# Designing a nanobody against a phage tail assembly protein

The target is a phage tail assembly protein from Oligoflexus sp., or possibly one domain of it. The site is largely helical, with exposed hydrophobic side chains bordered by acidic ones.

Target sequence: MEIKLKWPFEHEGTRYESIKVPDYIQVGHRRIYAKSKDLEKEDAGITLCAALCEIPEAAFDRLSLDDFEKLTGAVRDLFNSAGQKKQKSQPKKETSRGS

Starting nanobody: QVQLQESGGGLVQSGGSLRLSCAASRNNVKFYIMGWYRQAPGNQRELVASIKNTGSTSYVDSVKGRFTISRDIAENTVYLQMNSLNPEDTAVYYCKGVEVEFLDFTFYWGKGTQVTVSS

Co-folded model of the target and the binder:
């Protein structure tokens, strides 16, 4: 699926107006997931999201907070729908956007 | 349980300045992103500025050159320096923080602080 950015940006000569997120998990995505989960660093999930979106991690770092929330939500839902265990035990104060 | 608390709001004359602060109740939560949102009466809450742990910042066009976001990572605090304020900046300002643990993204909101800019 394609997520239109609320806040487009330019990085290294490329203008990003939308980001593609896979509609379903392929074998290559599972390999990326496994490699990212084995990383012992606190931003391993960010590395995974950037790789799945097929953009440089430095470009991913340019996302606005609104676009980050939308895009990371889509990635999380993708893995939840594929049977990955994702928590629904998040704190009650955790919300998407309130509006 | 982490709570975000804003401070520094108030009443200021047009052309004036305010500095907002937002602190987490505990220093053991690492925020990947912190940001400021605002909500004027009758409007939806909108992003104003954000800052990532990498130092990367983002601003809405209406505040560029007037507002500066900064953070103290060690104190889990984010700041918004607001200069050249005008009445259109009147709103409740909300702090937001994002904690990341692999694919677990947790979003925290502050309770808001009122900023009122008189003409």
């Amino acid at each position: 699926m394609e997520i239109k950015l609320k806040w487009p940006f330019e990085h290294e000569g490329t203008r990003y107006e939308s980001i593609k997120v896979p509609d379903y998990i392929q074998v290559g995505h599972r390999r990326i997931y496994a490699k990212s989960k084995d990383l012992e660093k606190e931003d391993a999930g960010i590395t995974l999201c950037a790789a799945l979106c097929e953009i440089p991690e430095a470009a991913f770092d340019r996302l606005s907070l609104d676009d980050f929330e939308k895009l990371t939500g889509a990635v999380r839902d993708l893995f939840n729908s594929a049977g990955q265990k994702k928590q629904k035990s998040q704190p009650k104060k955790e919300t998407s956007r309130g509006s | 349980q982490v709570q975000l608390q804003e401070s520094g709001g108030g009443l200021v004359q047009s052309g004036g300045s305010l500095r907002l602060s937002c602190a987490a109740s505990r220093n053991n939560v690492k925020f990947y992103i912190m940001g400021w949102y605002r909500q004027a009466p009758g409007n939806q809450r909108e992003l104003v500025a954000s800052i990532k742990n990498t130092g990367s910042t983002s601003y809405v066009d209406s505040v560029k050159g007037r507002f500066t976001i900064s953070r103290d990572i060690a104190e889990n605090t984010v700041y918004l320096q607001m200069n050249s304020l005008n009445p259109e900046d009147t709103a409740v300002y909300y702090c937001k923080g994002v904690e990341v643990e692999f694919l677990d993204f947790t979003f925290y909101w502050g309770k808001g602080t009122q900023v009122t800019v008189s003409s």

Residues are numbered sequentially along each chain, without an antibody numbering scheme. Every structure and every effect on binding described here is a computational prediction, with no measurement behind it.

At the start, the binder's I33, Y37, L47, S50 and K96 surround target L65, while its Y32, I33 and F105 meet target F68. From the third binding loop, CDR3, F102 and L103 reach a patch around target L48. Target D61, D66 and E69 supply polar contacts. Each variant carries replacements in the binder and is compared with the incumbent, the best design so far. Only a favorable variant passes its replacements on.

1. I33→V/F102→Y is computed to be neutral. The smaller V33 still rests against target L65 and F68. As the pose shifts, Y102 gives up target G45 and L48 but gains a hydrogen bond to S36 and a backbone hydrogen bond with K41. The new polar contacts may offset the lost packing.

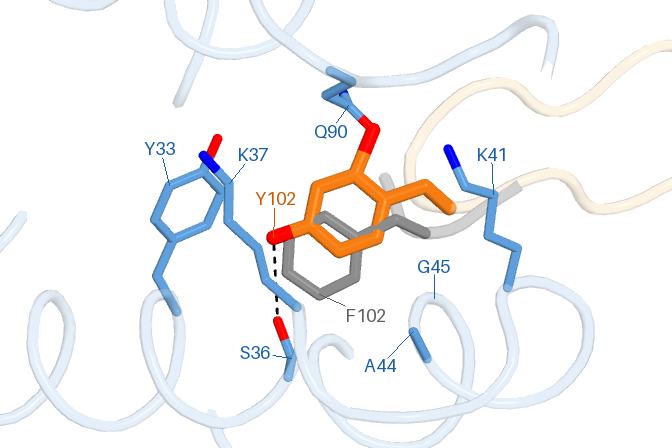
F102→Y near target Y33, S36 and K41, with the old side chain gray, the new one orange and target residues blue. Here and below, any dashes link polar atoms that lie close in one sampled model; the text counts only contacts that most of the models share.

2. S56→V/F102→E/L103→W is computed to be unfavorable. F102 lay across target Y33, S36, K37, A44, G45 and L48, whereas glutamate meets only K41. W103 keeps target L48 and F79 and hydrogen-bonds to Y33, while V56 loses serine's bond to the target D61 backbone. Removing the ring from a broad patch is a likely cost, though it is not isolated.

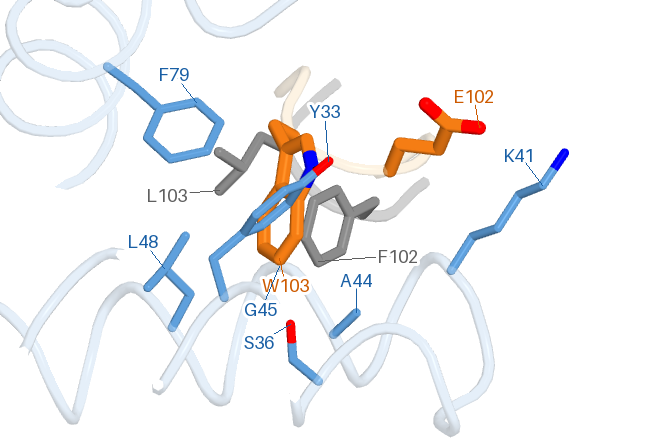
L103→W and F102→E with target Y33, K41, L48 and F79.

3. K52→S/F107→Y is computed to be favorable and becomes the incumbent. K52 bonded to the backbone of target D61 and L63; the shorter serine bonds to D61 alone. Nearby, binder S50 gains a hydrogen bond to the target L65 backbone, L47 reaches target W7, and S56 trades its bond to target D61 for contact with R62. Y107 lies against target E69 as phenylalanine did. A smaller residue at 52 may let CDR2 settle better, but either replacement could be responsible.

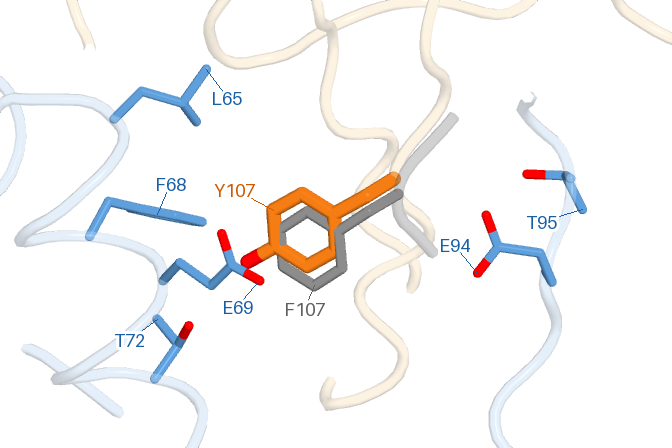
F107→Y beside target L65, F68, E69 and T72.

4. With N53→G/F102→Y, predicted binding is essentially unchanged. N53 only grazed target D61, so glycine has little to lose. Y102 keeps target K37 and A44 and again forms a backbone bond with K41, suggesting that another aromatic ring can serve here even with a narrower footprint.

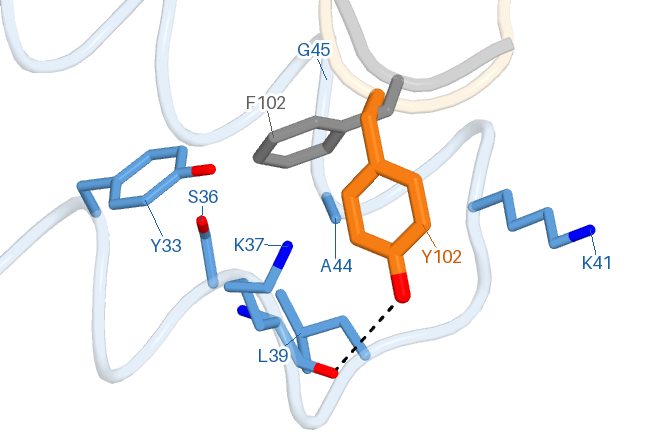
F102→Y among target K37, K41 and A44.

5. S50→E/S58→E/Y107→K is computed to be strongly unfavorable. The old residues contacted target L65, S64 and E69, respectively, but the variant cannot be placed reliably on the target. Adding glutamates near an acidic surface and removing the ring at 107 are both plausible costs, with no new contacts to decide between them.

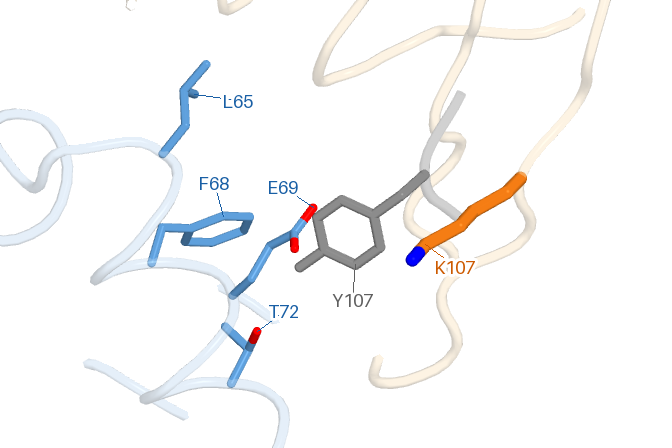
Y107→K with target L65, F68, E69 and T72.

6. Y32→M/F105→Q comes out as unfavorable in the computation. Y32 touched target I46 and F68 and hydrogen-bonded to D61; methionine makes no lasting contact. Q105 bonds to target T72 but gives up phenylalanine's packing against F68, and the pose shifts. Taking both rings away from target F68 probably costs more than the new contacts return.

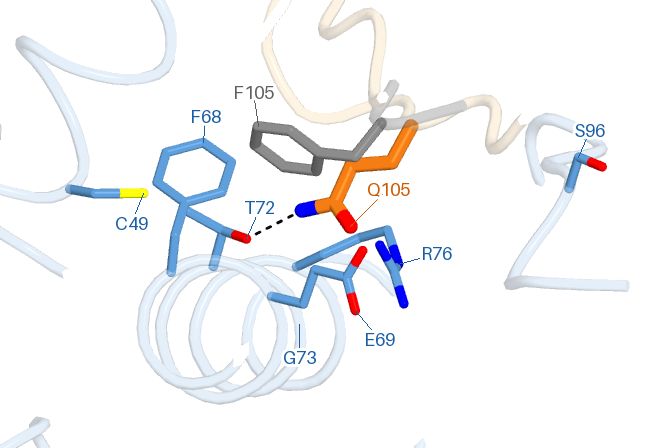
F105→Q near target F68, E69 and T72.

7. I33→M/V100→M/Y108→Q makes no appreciable computed difference. M33 covers target L65 and F68 as isoleucine did, and M100 keeps target I46 while extending to D43. Binder position 108 has no stable contact before or after. Position 33 appears to accept hydrophobic side chains of several shapes.

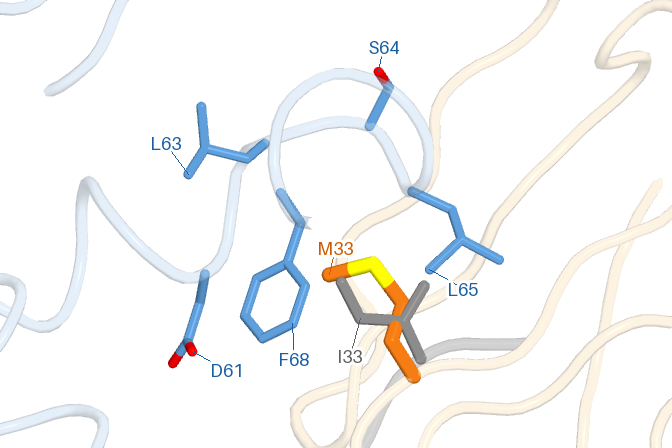
I33→M beside target L65 and F68.

8. G35→V/S50→Y/Y107→N is computed to be highly unfavorable. No dependable arrangement of the complex emerges. In the incumbent, G35 and S50 sit close to target L65, so larger side chains might crowd it. Asparagine also removes the ring that lay against target E69, and these possible causes cannot be separated.

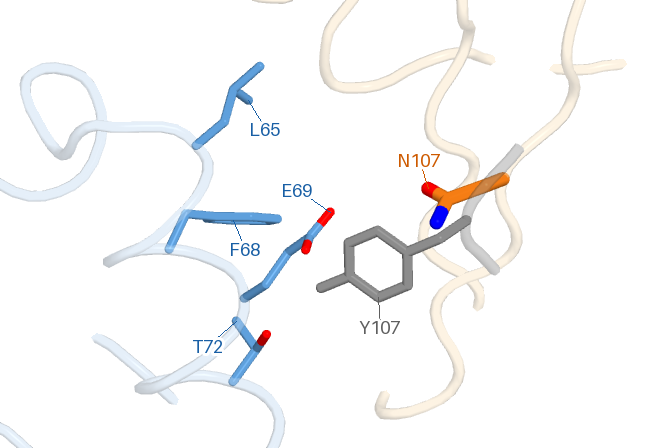
Y107→N near target L65, F68 and E69.

9. For G35→M/D104→M/Y107→V, the computed effect is again strongly unfavorable, and the binder's placement is uncertain. Binder D104 had no persistent contact, which directs suspicion toward added bulk at 35, beside target L65, or the lost ring at 107. Both positions also change in variant 8, so neither can be blamed alone.

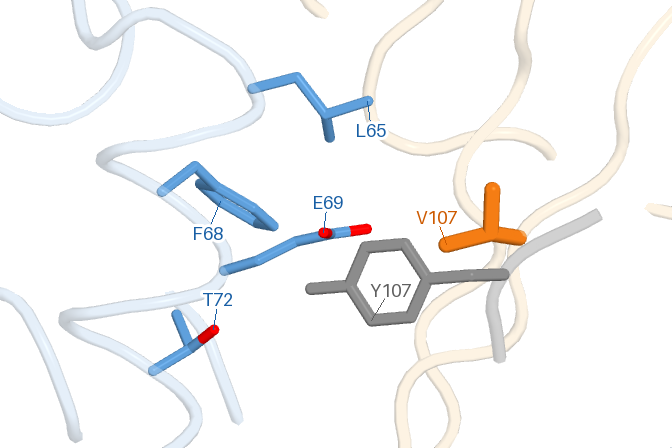
Y107→V with target F68, E69 and T72.

10. K96→Q/F102→S is computed to be unfavorable by a wide margin. Q96 still touches target L65 but, being uncharged, cannot keep lysine's salt bridge to E69. S102 merely brushes target Y33 and G45, where phenylalanine covered a whole patch. A charge pair and extensive packing disappear together, and both may matter.

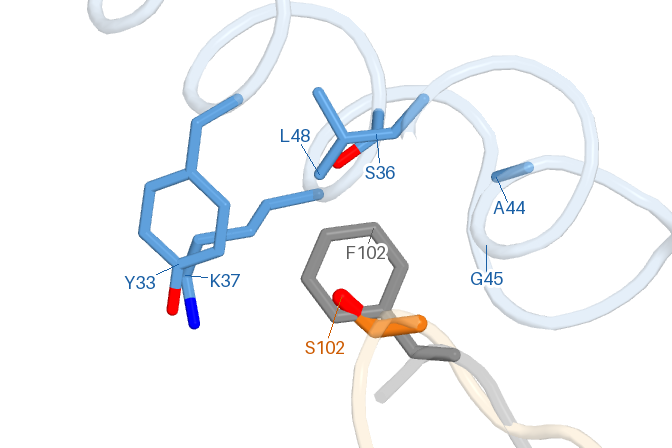
F102→S among target Y33, S36, K37, A44, G45 and L48.

11. Y32→W/K96→G is also predicted to be very unfavorable. W32 retains target I46 and the bond to D61, exchanging F68 for D43. G96 loses the salt bridge to target E69 and nearly all contact with L65. Binder Y37 lets go of target D66 as well, although binder R45 pairs with it instead. Together with variant 10, this points to K96 as important, without isolating it.

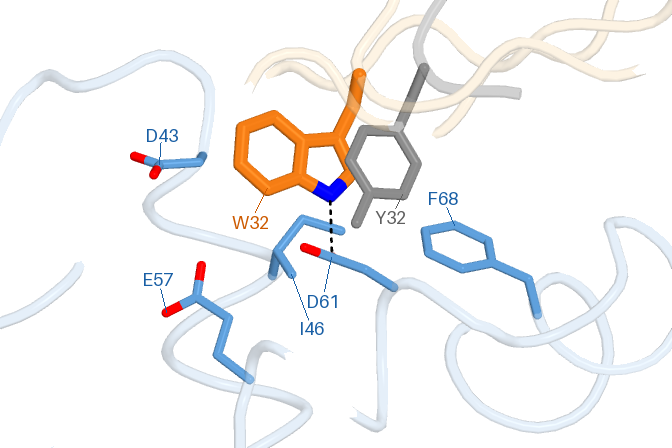
Y32→W near target D43, I46, D61 and F68.

12. T54→K/Y108→K is computed to be level with the incumbent. K54 trades threonine's hydrogen bond to target D61 for a salt bridge with D43, while still touching D61. Binder position 108 remains without a stable partner. A new salt bridge need not be a net gain, perhaps because here it displaces another polar contact.

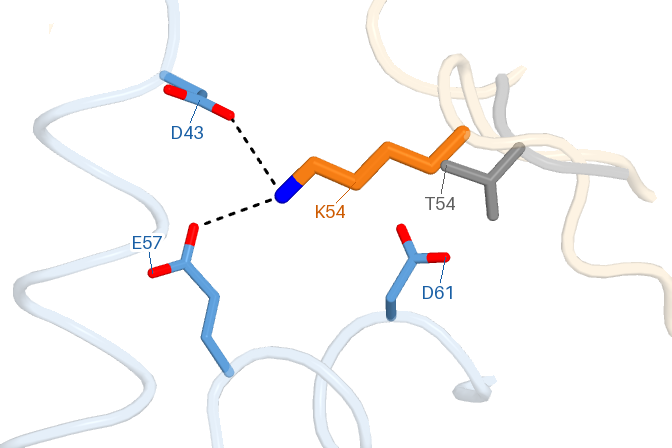
T54→K with target D43, E57 and D61.

13. S50→Y/F102→R is computed to be unfavorable. Y50 leaves target L65 for W7, L63 and S64, bonding to the backbone of R62 and S64. R102 bonds to target S36 and the K41 backbone but loses packing on Y33, A44, G45 and L48. The added polar contacts apparently fail to replace the original fit. Since Y50 allows a defined complex here, it seems insufficient to explain variant 8.

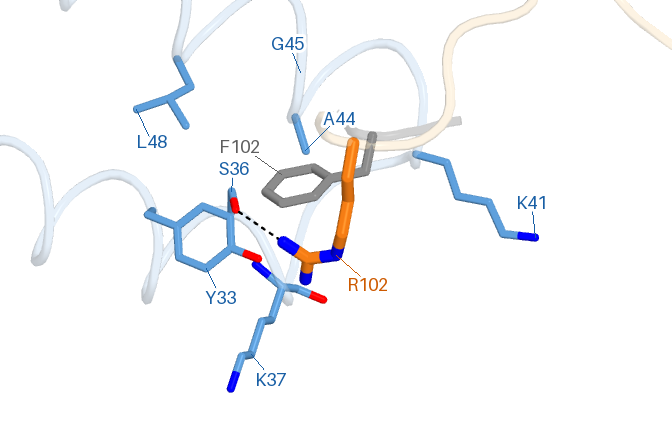
F102→R among target S36, K37, K41 and L48.

14. S52→N/S58→A has a neutral computed effect. N52 still hydrogen-bonds to target D61, now through that residue's backbone. A58 keeps serine's contact with target S64 and adds W7. A compact, uncharged polar residue seems adequate at 52, and the hydroxyl at 58 looks dispensable.

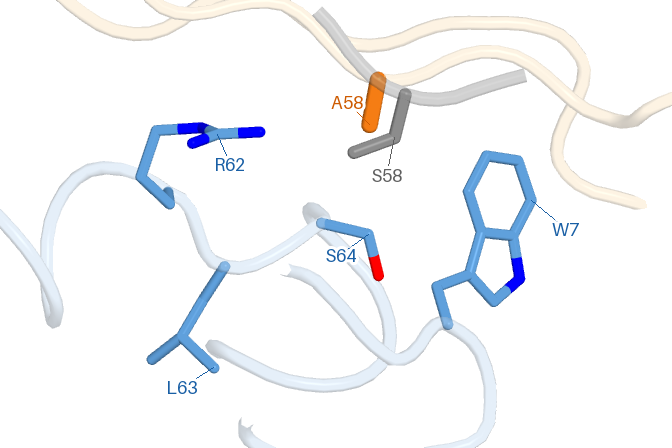
S58→A beside target W7, R62, L63 and S64.

15. S52→D/Y59→F is predicted to be unfavorable. D52 loses serine's hydrogen bond to target D61, and binder S50, S56 and S58 each lose an interaction nearby. Either ring at binder position 59 only skims target W7. Repulsion between the two aspartates is a reasonable inference, especially as the similarly sized asparagine is tolerated.

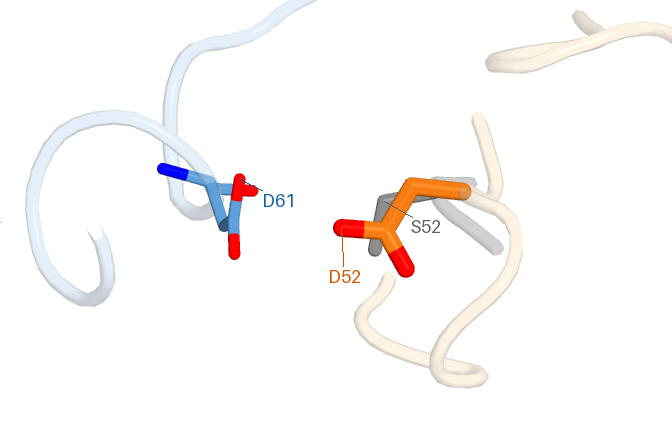
S52→D next to target D61.

16. N53→E/S58→N/D104→L is computed to be neither favorable nor unfavorable. N58 keeps target S64 and adds a bond to the R62 backbone, while binder Y32 loses its bond to target D61. E53 remains marginal to target D61, and L104 scarcely reaches target R76. Their peripheral locations may explain why changes of charge are tolerated.

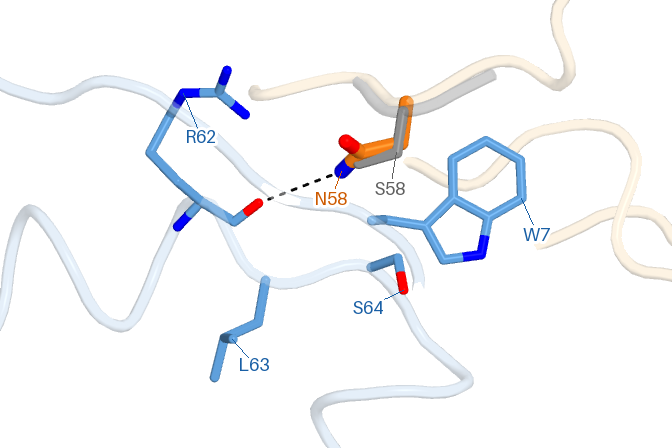
S58→N near target W7, R62 and S64.

17. N53→Y/F102→W/L103→Y leaves predicted binding about where it was. W102 lies against target K37, K41 and A44, with backbone bonds to K41 and G45. Y103 leaves target F79 and covers much of F102's former patch, bonding to target S36 and the K37 backbone. Y53 makes no lasting contact. The two CDR3 rings seem to redistribute the packing without improving it.

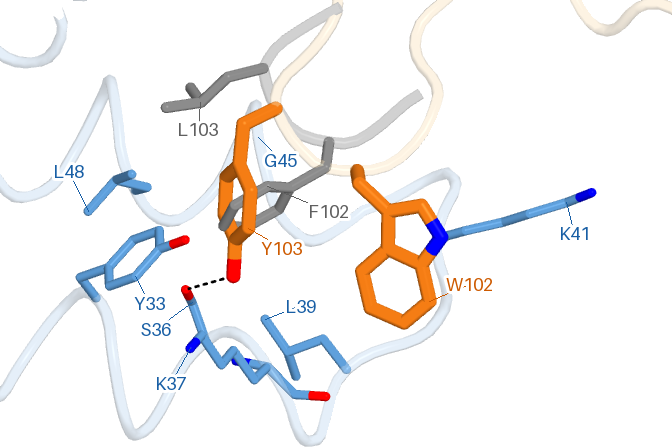
L103→Y and F102→W with target Y33, S36, K37, K41 and L48.

18. Y32→R/I33→L/T57→A is computed to be favorable, and all three replacements enter the incumbent. R32 gives up tyrosine's contact with target I46 but keeps F68, and forms salt bridges with D43 and D61 where tyrosine had a hydrogen bond to D61. L33 preserves packing on target L65 and F68, and binder position 57 has no stable contact either way. Arginine is the likeliest contributor, since its long chain can pack while its charged tip joins two acids, but it is not tested alone.

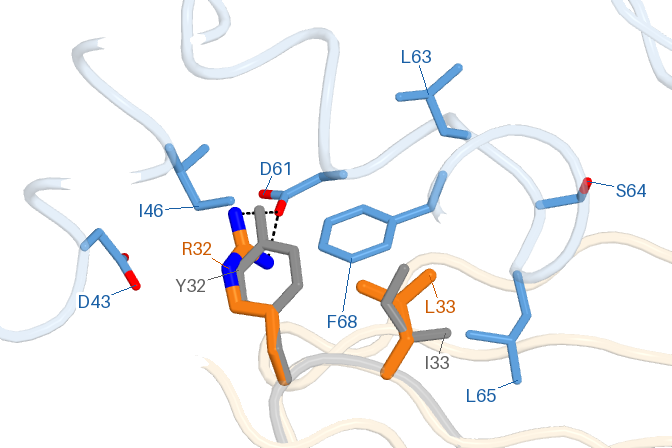
Y32→R and I33→L among target D43, D61, L65 and F68.

19. T54→S/S56→T is computed to be neutral. S54 retains the hydrogen bond to target D61, as expected when a hydroxyl is conserved. T56 rests more fully against target D61 and R62 than serine did, but the extra contact brings no clear predicted gain.

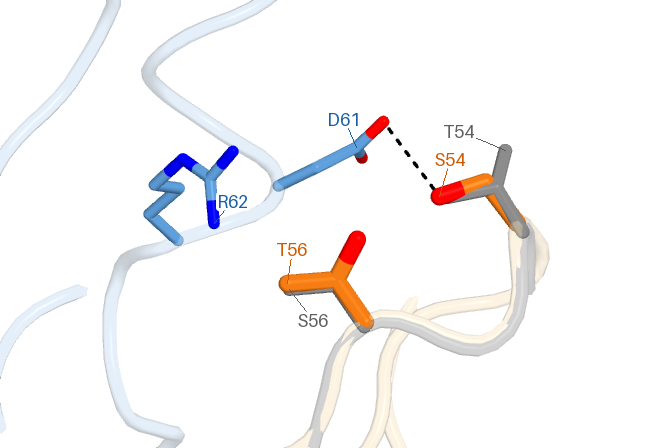
S56→T and T54→S beside target D61 and R62.

The best design overall is variant 18, which carries Y32→R/I33→L/K52→S/T57→A/F107→Y. It is computed to be far more favorable than the starting nanobody, and its interface is predicted with confidence.

Final sequence: QVQLQESGGGLVQSGGSLRLSCAASRNNVKFRLMGWYRQAPGNQRELVASISNTGSASYVDSVKGRFTISRDIAENTVYLQMNSLNPEDTAVYYCKGVEVEFLDFTYYWGKGTQVTVSS

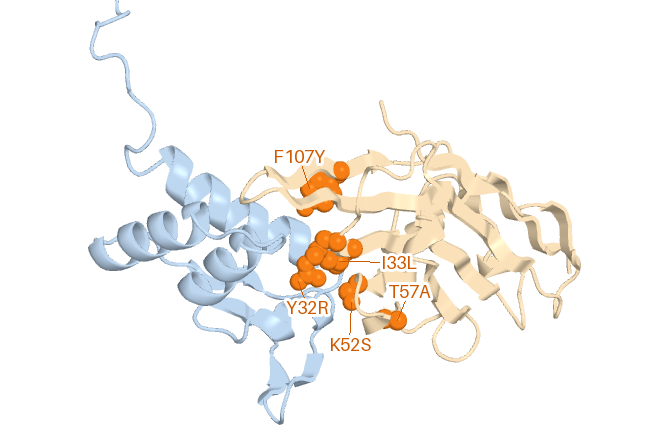
The whole final complex, with the target pale blue, the binder pale orange and side chains that differ from the start as orange spheres.

The predictions favor a binder that covers the target's hydrophobic surface and complements the acids around it, although every variant combines replacements, so each single-position preference is an inference. Around target L65 and F68, they favor a hydrophobic residue at binder position 33, supported by Y37, V98, V100 and F105. At the patch between target Y33 and L48, they favor an aromatic residue at binder position 102, beside leucine or a ring at 103. Tyrosine and tryptophan are tolerated at 102, whereas variants with glutamate, serine or arginine there all fare worse.

Along the acidic border, the favored design pairs binder R32 with target D43 and D61, binder K96 with target E69, and binder Y37 with target D66. It also keeps a small, uncharged hydrogen-bonding residue at binder position 52 and an aromatic ring at 107. Binder positions 53, 54, 57 and 108 appear more permissive. The predictions argue against an acid at 52, against bulk at 35 or 50, and against giving up K96 or the rings at 102, 105 and 107, even when new hydrogen bonds appear in exchange.